# Tuning a minibinder against a Trp-rich protein, swap by swap

The starting design was a helical minibinder of 90 residues, sitting with its first and fourth helices against the strands and loops of a TIGR02450 family Trp-rich protein from Burkholderiales.

Target sequence: MSATQMSFDAMSSKDKNLLSPKKLLLSKWTAVKPSHKRKHFLVSKVILPELPEAAIEFVELEAVFDQHSQIIPWRELKNTEVWLQGWV

Starting design: SDEIDEYFKALIIMVKQMIKIAEKNPKLKKELEKVLKLLKKGKKSKSKKEKLKIVNYLIKQSPKFIKQPEIRQLFEQMKTTLEELKKLLQ

A model of the two together, with the target as the first chain:
């Protein structure tokens, strides 16, 4: 197996689909391991930094089932072991 | 079905976000509140035909909301979601 070529150059297709945190609002997400019936999520807020030139770091992620909301670093959405893009 | 119910819940979340954005635009906020009321009615209904009528009506109303720059992108996402729900209801 040529594992070394895969780990360096291959980003998941889902990482490519997340080009800008500014465009995450109302994006759809699925938890790989749902809990409390919270399988499907929406980004309900993109949290703007205090300084306008600073990088966006956080989003609010809201469960569809019960509207439970959590603040997460938006980069956590890149982790395909935890999050899948879209509702599946 | 549970999937249809999840679509209505998501649409309600989406409209509530647009209502917050439109808080300084009373005419638009009032129109979005009518959309919210219809979505809640659709979610509550036990009739697939009634749900489909509501979804089709909201899709037909989309151009007047998409013309509003402050919510255009969000309402386009909502329209896509309405079209997905329409397929489930057919």
């Amino acid at each position: 197996m040529s594992a070394t070529q895969m780990s360096f150059d291959a980003m998941s297709s889902k990482d490519k689909n997340l080009l800008s945190p500014k465009k995450l609002l109302l994006s759809k997400w699925t938890a790989v391991k749902p809990s409390h019936k919270r399988k499907h999520f929406l980004v309900s807020k993109v949290i703007l930094p205090e300084l306008p030139e600073a990088a966006i770091e956080f989003v609010e992620l809201e469960a569809v089932f019960d509207q439970h909301s959590q603040i997460i670093p938006w980069r956590e959405l890149k982790n395909t072991e935890v999050w899948l893009q879209g509702w599946v | 079905s549970d999937e249809i119910d999840e679509y209505f819940k998501a649409l309600i979340i989406m409209v509530k976000q647009m209502i917050k954005i439109a808080e300084k635009n009373p005419k638009l906020k009032k129109e979005l509140e009518k959309v919210l009321k219809l979505l809640k009615k659709g979610k509550k209904s036990k009739s697939k035909k009634e749900k489909l009528k509501i979804v089709n009506y909201l899709i037909k109303q989309s151009p007047k909301f998409i013309k509003q720059p402050e919510i255009r992108q969000l309402f386009e996402q909502m329209k896509t979601t309405l079209e997905e729900l329409k397929k489930l209801l057919q």

All structures and binding effects described here were computed, not measured.

On binder helix 1, Glu6 hydrogen-bonded to the target's His40, while Lys9 and Gln17 bonded to the target backbone at Phe65 and Ser44. The binder's Tyr7, Ala10, Ile13 and Met14 covered a largely nonpolar target surface that included Trp87, Val64, Leu42 and Leu26. On helix 4, Leu74 lay against the target's Leu25 and Leu26, and Thr81 and Glu84 engaged its Lys28.

Each round was built on, and compared with, the best design so far, called the parent. Swaps always name binder residues.

## Round 1: Thr81Tyr

Thr81 touched the target's Lys28 and hydrogen-bonded to it. With tyrosine there, predicted affinity fell. The ring still touched Lys28, but its hydrogen bond went to the backbone of target Leu26, suggesting that the small hydroxyl side chain was a better partner for the lysine.

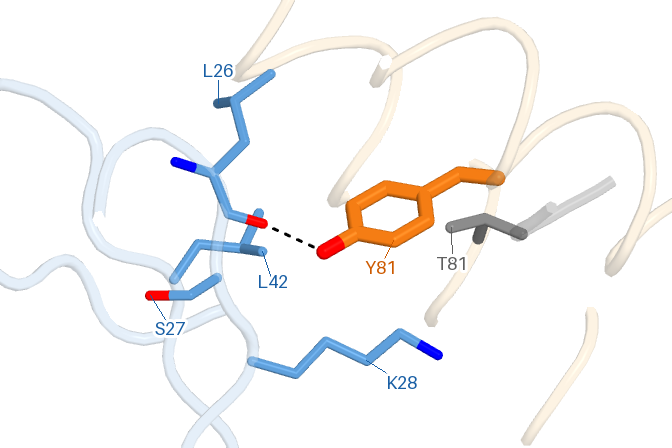
Thr81Tyr, with the old side chain in gray, the new one in orange and target residues Leu26, Ser27, Lys28 and Leu42 in blue. Each close-up shows one of several predicted models, with close polar atoms joined by dashes; the text follows the consensus of the predictions, so the two can differ.

## Round 2: Gln77Phe

Gln77 only grazed the target's Leu26 and Ser27. The phenylalanine variant was a poorer predicted binder. Its ring settled against Leu26, but a side chain without polar groups may be ill suited to the accessible target backbone nearby.

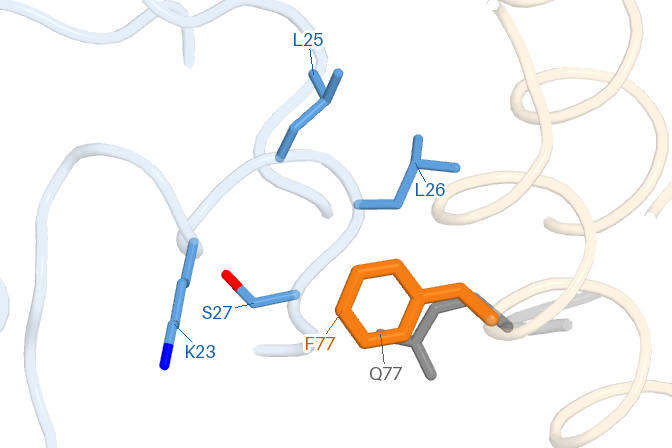
Gln77Phe beside target residues Lys23, Leu25, Leu26 and Ser27.

## Round 3: Leu74Trp

Leu74 rested on the target's Leu25 and Leu26. Tryptophan made the modelled interaction weaker. It kept both contacts and added a hydrogen bond to the Leu25 backbone, so the contacts do not explain the loss.

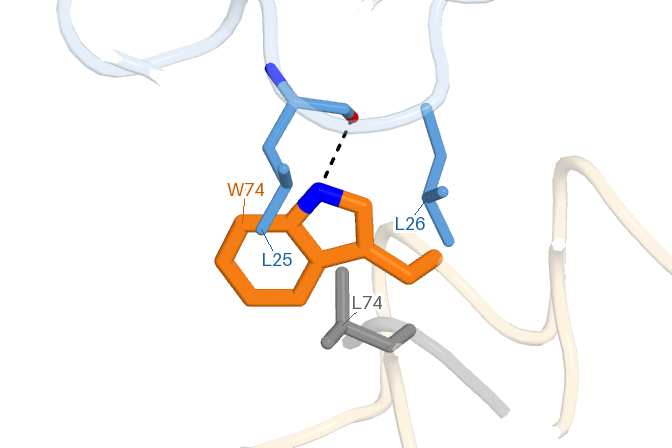
Leu74Trp with the target's Leu25 and Leu26.

## Round 4: Glu6Asp

Glu6 hydrogen-bonded to the target's His40 and lay against both His40 and Val64. Shortening it to aspartate was predicted to be advantageous, and this variant became the parent. Asp6 kept the bond while touching target Val64 and Trp87, and binder Ala10 reached target Leu42. The shorter acid may have let helix 1 settle more snugly.

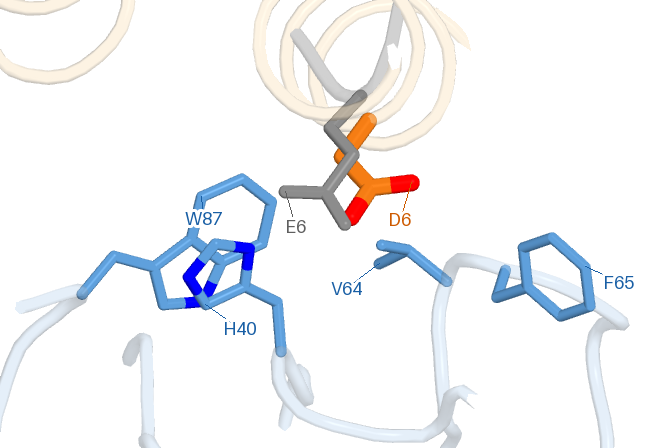
Glu6Asp among target residues His40, Val64, Phe65 and Trp87.

## Round 5: Asp6Glu + Met14Glu

Asp6 engaged the target's His40, Val64 and Trp87, and Met14 touched its Leu26 and Lys28. Predicted affinity fell sharply. Glu14 formed a salt bridge with Lys28, but binder Glu84 lost its own. Since Glu6 merely restored the starting residue, the size of the drop points to position 14, where a charge against a target leucine was probably costly.

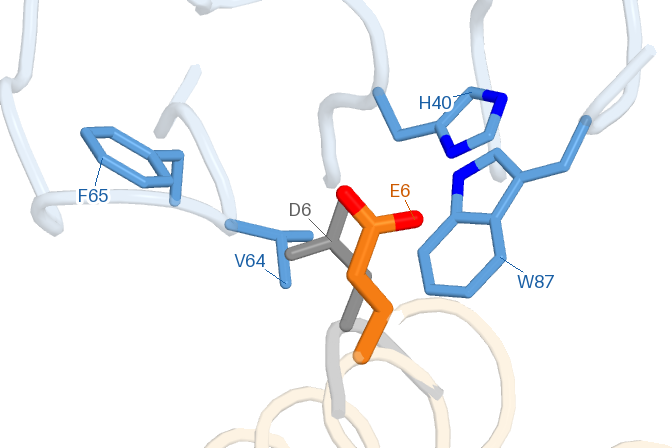
Asp6Glu near the target's His40, Val64, Phe65 and Trp87.

## Round 6: Asp6Glu + Leu74Pro

Asp6 was bonded to the target's His40, and Leu74 covered its Leu25 and Leu26. The double swap was superior by the score and became the parent.

Glu6 held the His40 bond, Pro74 kept both leucine contacts, and binder Gln73 gained a hydrogen bond to the backbone of target Leu25. This design differed from the start only by the proline, which therefore accounts for the gain over the start. Its rigid ring may have positioned this part of helix 4 for backbone bonding.

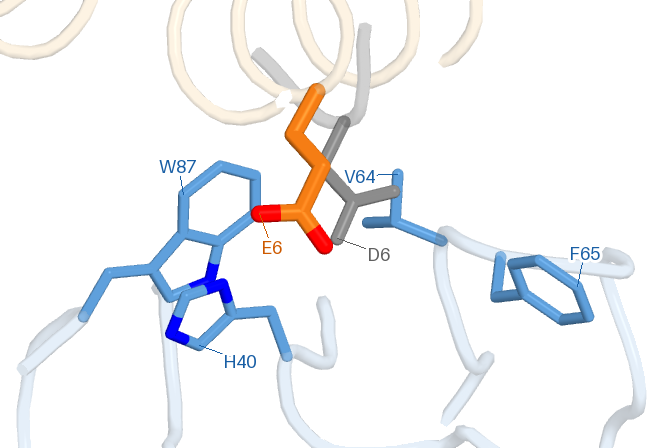
Asp6Glu shown with target residues His40, Val64, Phe65 and Trp87.

## Round 7: Lys9Tyr + Thr81Glu

Lys9 leaned on the target's Val64, and Thr81 hydrogen-bonded to its Lys28. The pair was predicted to be severely damaging. The variant could not be placed reliably on the target, leaving no contacts to show which swap was responsible.

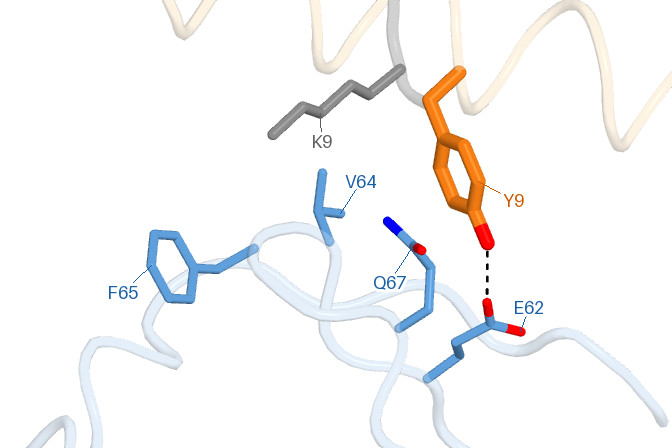
Lys9Tyr beside the target's Glu62, Val64, Phe65 and Gln67.

## Round 8: Ile21Arg + Gln77Phe

Ile21 just brushed the target's Leu25, while Gln77 lay against its Leu26 and Ser27. The modelled interaction got weaker. Arg21 made fuller contact with Leu25, and Phe77 kept the glutamine's neighbours, so the contacts offer little explanation. Phenylalanine is a suspect because it had also lost on its own in round 2.

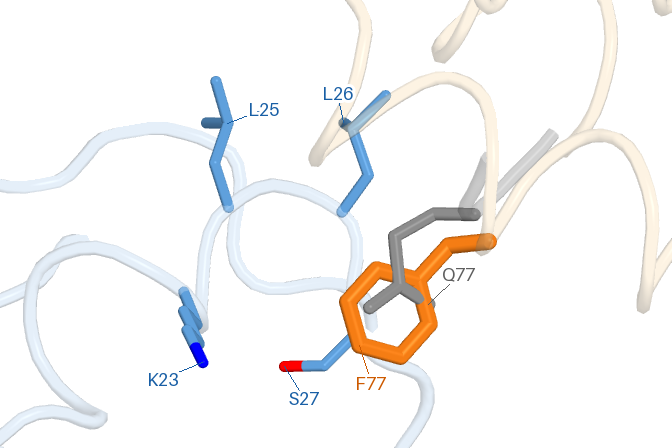
Gln77Phe with the target's Lys23, Leu25, Leu26 and Ser27.

## Round 9: Ala10Trp + Gln73Trp

Ala10 sat against the target's Trp87, and Gln73 hydrogen-bonded to its backbone at Lys23 and Leu25. The result was a far poorer predicted binder, with no dependable binding position. Tryptophan may have been too large for position 10, and at 73 it removed the amide that likely made those bonds. Either could have mattered.

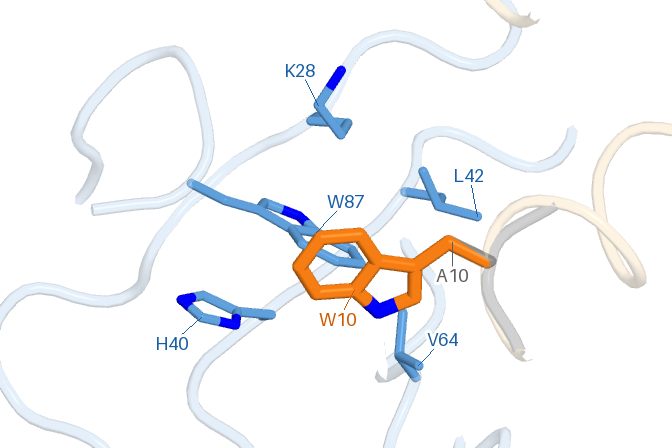
Ala10Trp, laid onto the parent's pose, among target residues Lys28, His40, Leu42, Val64 and Trp87.

## Round 10: Ala10Ile + Gln77Asn

In the parent, Ala10 touched target Trp87, and Gln77 touched target Leu26 and Ser27. This variant was far inferior by the score. Ile10 reached the target's Leu42, Val64 and Trp87, and Asn77 bonded to its Leu25 backbone, but binder Lys9 came away from Val64. The branched isoleucine may have nudged helix 1 out of place, though neither swap was tested alone.

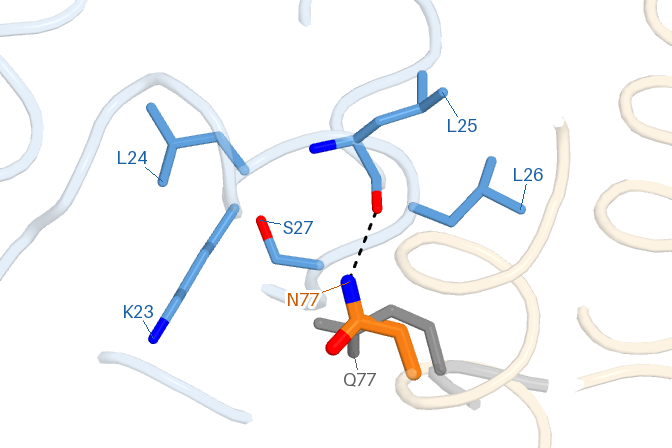
Gln77Asn along the target stretch from Lys23 to Ser27.

## Round 11: Glu6Asn + Pro74Gln

Glu6 bonded to the target's His40 and touched its Trp87, while Pro74 met its Leu25 and Leu26. Predicted affinity fell steeply. Asn6 lay against target Val64 and Phe65 without the His40 bond, Gln74 kept only Leu26, and binder Gln73 lost its bond to the Leu25 backbone. Both helices seem to have lost an anchor.

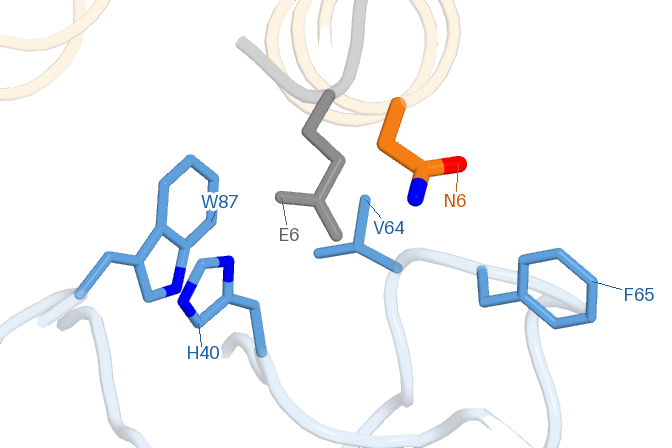
Glu6Asn near target residues His40, Val64, Phe65 and Trp87.

## Round 12: Ile13Asn + Pro74Val

Ile13 rested against the target's Leu42 and Glu62, and Pro74 against its Leu25 and Leu26. The modelled interaction became much weaker, and no trustworthy arrangement of the complex emerged. Losing the nonpolar cover over Leu42, the proline's rigidity or both could be the cause.

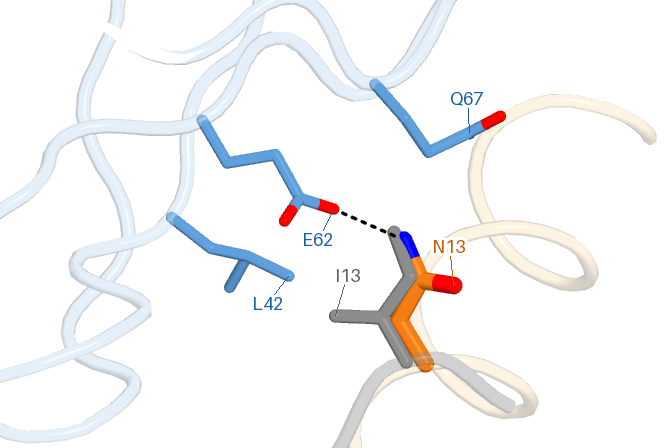
Ile13Asn with the target's Leu42, Glu62 and Gln67.

## Round 13: Lys9Val + Ala10Trp

Lys9 and Ala10 touched the target's Val64 and Trp87, respectively. Replacing both was predicted to be highly damaging, and the binder's placement became uncertain. Crowding at position 10 is again plausible, although valine's low preference for helices may have contributed.

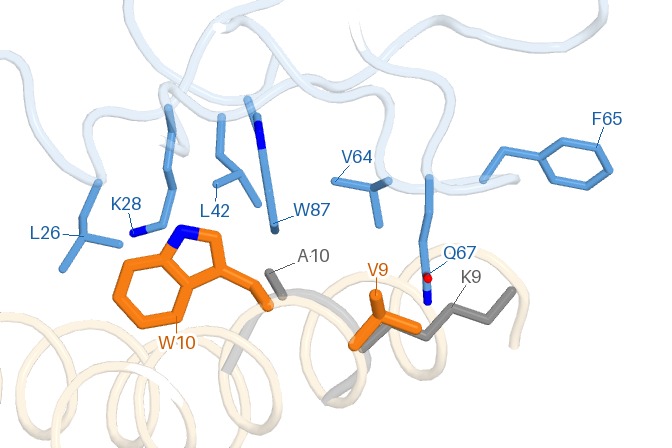
Lys9Val + Ala10Trp amid target residues including Leu42, Val64, Phe65 and Trp87.

## Round 14: Tyr7Phe

Tyr7 lay against the target's Trp87, and this swap removed only its hydroxyl. The variant was inferior by the score. Phe7 kept the Trp87 contact, but binder Met14 lost touch with target Leu42. No hydrogen bond to the target had been seen for the hydroxyl, so its role is unclear.

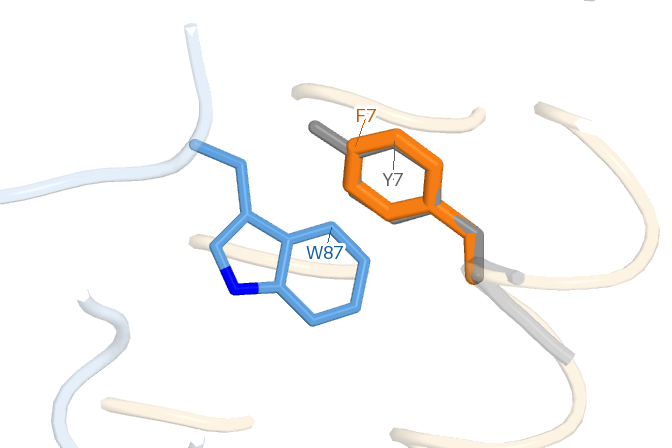
Tyr7Phe next to the target's Trp87.

## Round 15: Met14Ile + Asn56Ile

Met14 spanned the target's Leu26 and Leu42, whereas Asn56, on helix 3, had no lasting contact with the target. Predicted affinity fell a long way. Ile14 reached only Leu26, Ile56 stayed out of the interface, and binder Glu6 parted from target Trp87. Methionine's length and flexibility may matter here, but an effect of Ile56 on the fold cannot be excluded.

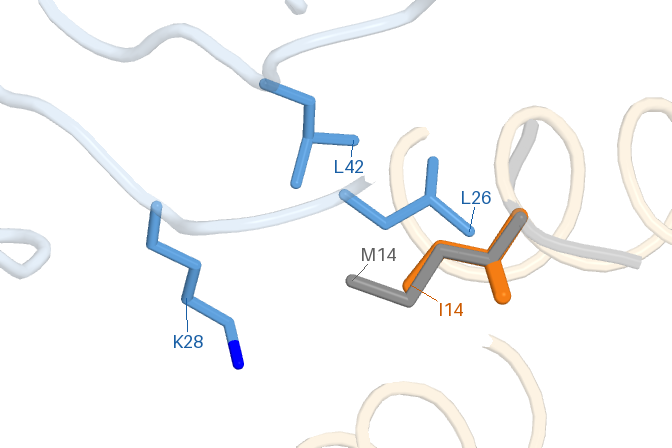
Met14Ile with target residues Leu26, Lys28 and Leu42.

## Round 16: Ala10Glu + Gln77Tyr

Ala10 contacted the target's Trp87, and Gln77 its Leu26 and Ser27. These swaps gave a much poorer predicted binder, whose position on the target could not be pinned down. Every larger residue tried at position 10 had accompanied a large loss, which suggests a tight space, though each came with a second swap.

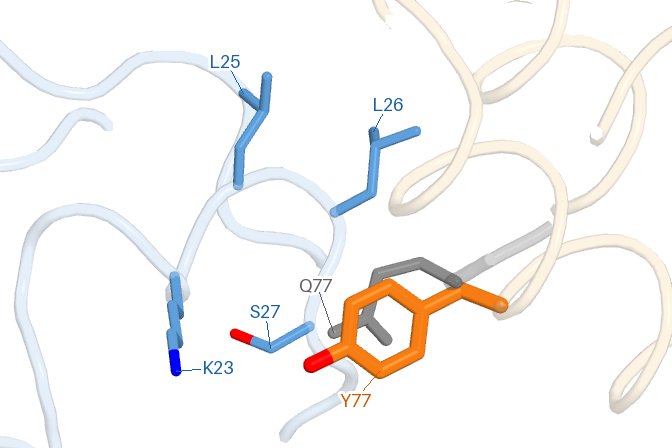
Gln77Tyr beside the target's Lys23, Leu25, Leu26 and Ser27.

## Round 17: Met18Leu + Gln77Asn

Met18 made no consistent contact with the target, and Gln77 lay on target Leu26 and Ser27. Predicted affinity rose, and both swaps passed into the parent.

Leu18 now touched Leu26. Asn77 kept the glutamine's contacts and hydrogen-bonded to the target backbone at Lys23 and Leu25, while binder Lys9 regained its starting bond to the backbone of target Phe65. The shorter amide and the added nonpolar contact may both have helped, and their shares cannot be separated. Asn77's presence here does make Ile10 the likelier culprit in round 10.

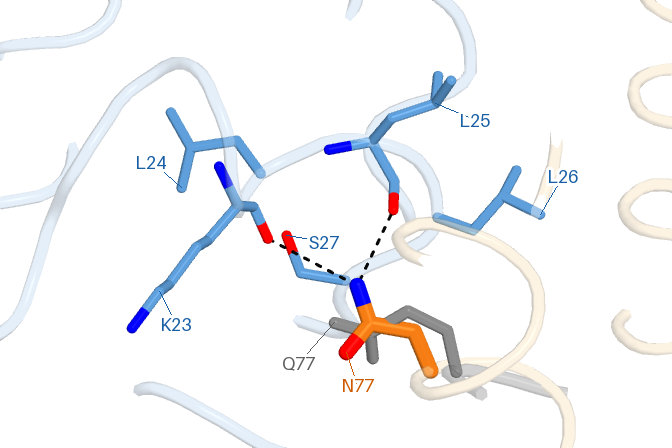
Gln77Asn with target residues Lys23, Leu24, Leu25, Leu26 and Ser27.

## Round 18: Thr81Leu

Thr81 lay against the target's Lys28 and hydrogen-bonded to it. With leucine, the modelled interaction got weaker. Leu81 touched target Lys28 and Trp87 but could not make the bond, and binder Met14 lost contact with Lys28. As in round 1, extra bulk apparently did not make up for that hydrogen bond.

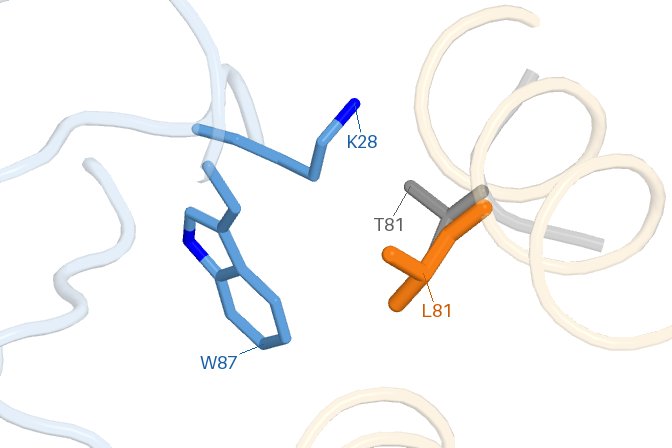
Thr81Leu near the target's Lys28 and Trp87.

## What this target wants from a binder

The best design came from round 17. It carried Met18Leu + Leu74Pro + Gln77Asn and was a far better predicted binder than the start, with a confidently modelled interface.

Final design: SDEIDEYFKALIIMVKQLIKIAEKNPKLKKELEKVLKLLKKGKKSKSKKEKLKIVNYLIKQSPKFIKQPEIRQPFENMKTTLEELKKLLQ

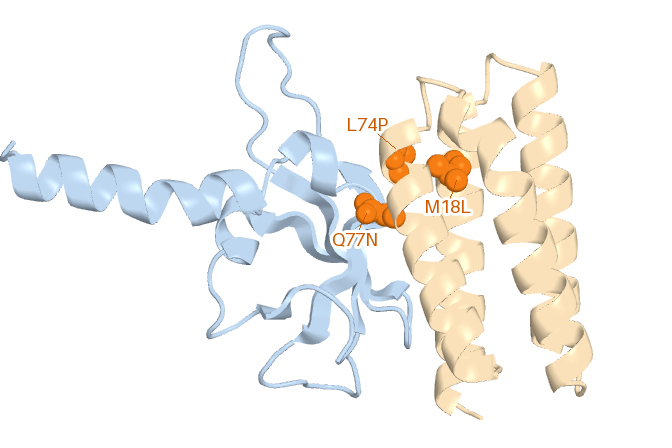
The final complex, with the target in pale blue, the binder in pale orange and the side chains that differ from the start as orange spheres.

On binder helix 1, the predictions favor an acid at position 6 to bond with the target's His40, with Tyr7 and a small Ala10 against its Trp87. Lys9 meets the target's Val64 and the backbone of its Phe65. Nonpolar side chains at 13, 14 and 18, here isoleucine, methionine and leucine, cover the target's Leu42 and Leu26.

On helix 4, they favor proline at 74 against the target's Leu25 and Leu26, flanked by amides at 73 and 77 that bond to the target backbone. Thr81 and Glu84 give the target's Lys28 a hydrogen bond and a salt bridge.

The predictions argue against phenylalanine at 7 or 77, tryptophan at 74, an acid at 14 and bulky replacements for Thr81. Paired swaps also warn against anything larger than alanine at 10. Larger side chains often added contacts while predicted affinity fell, so this surface appears to prefer compact residues with well-placed polar groups.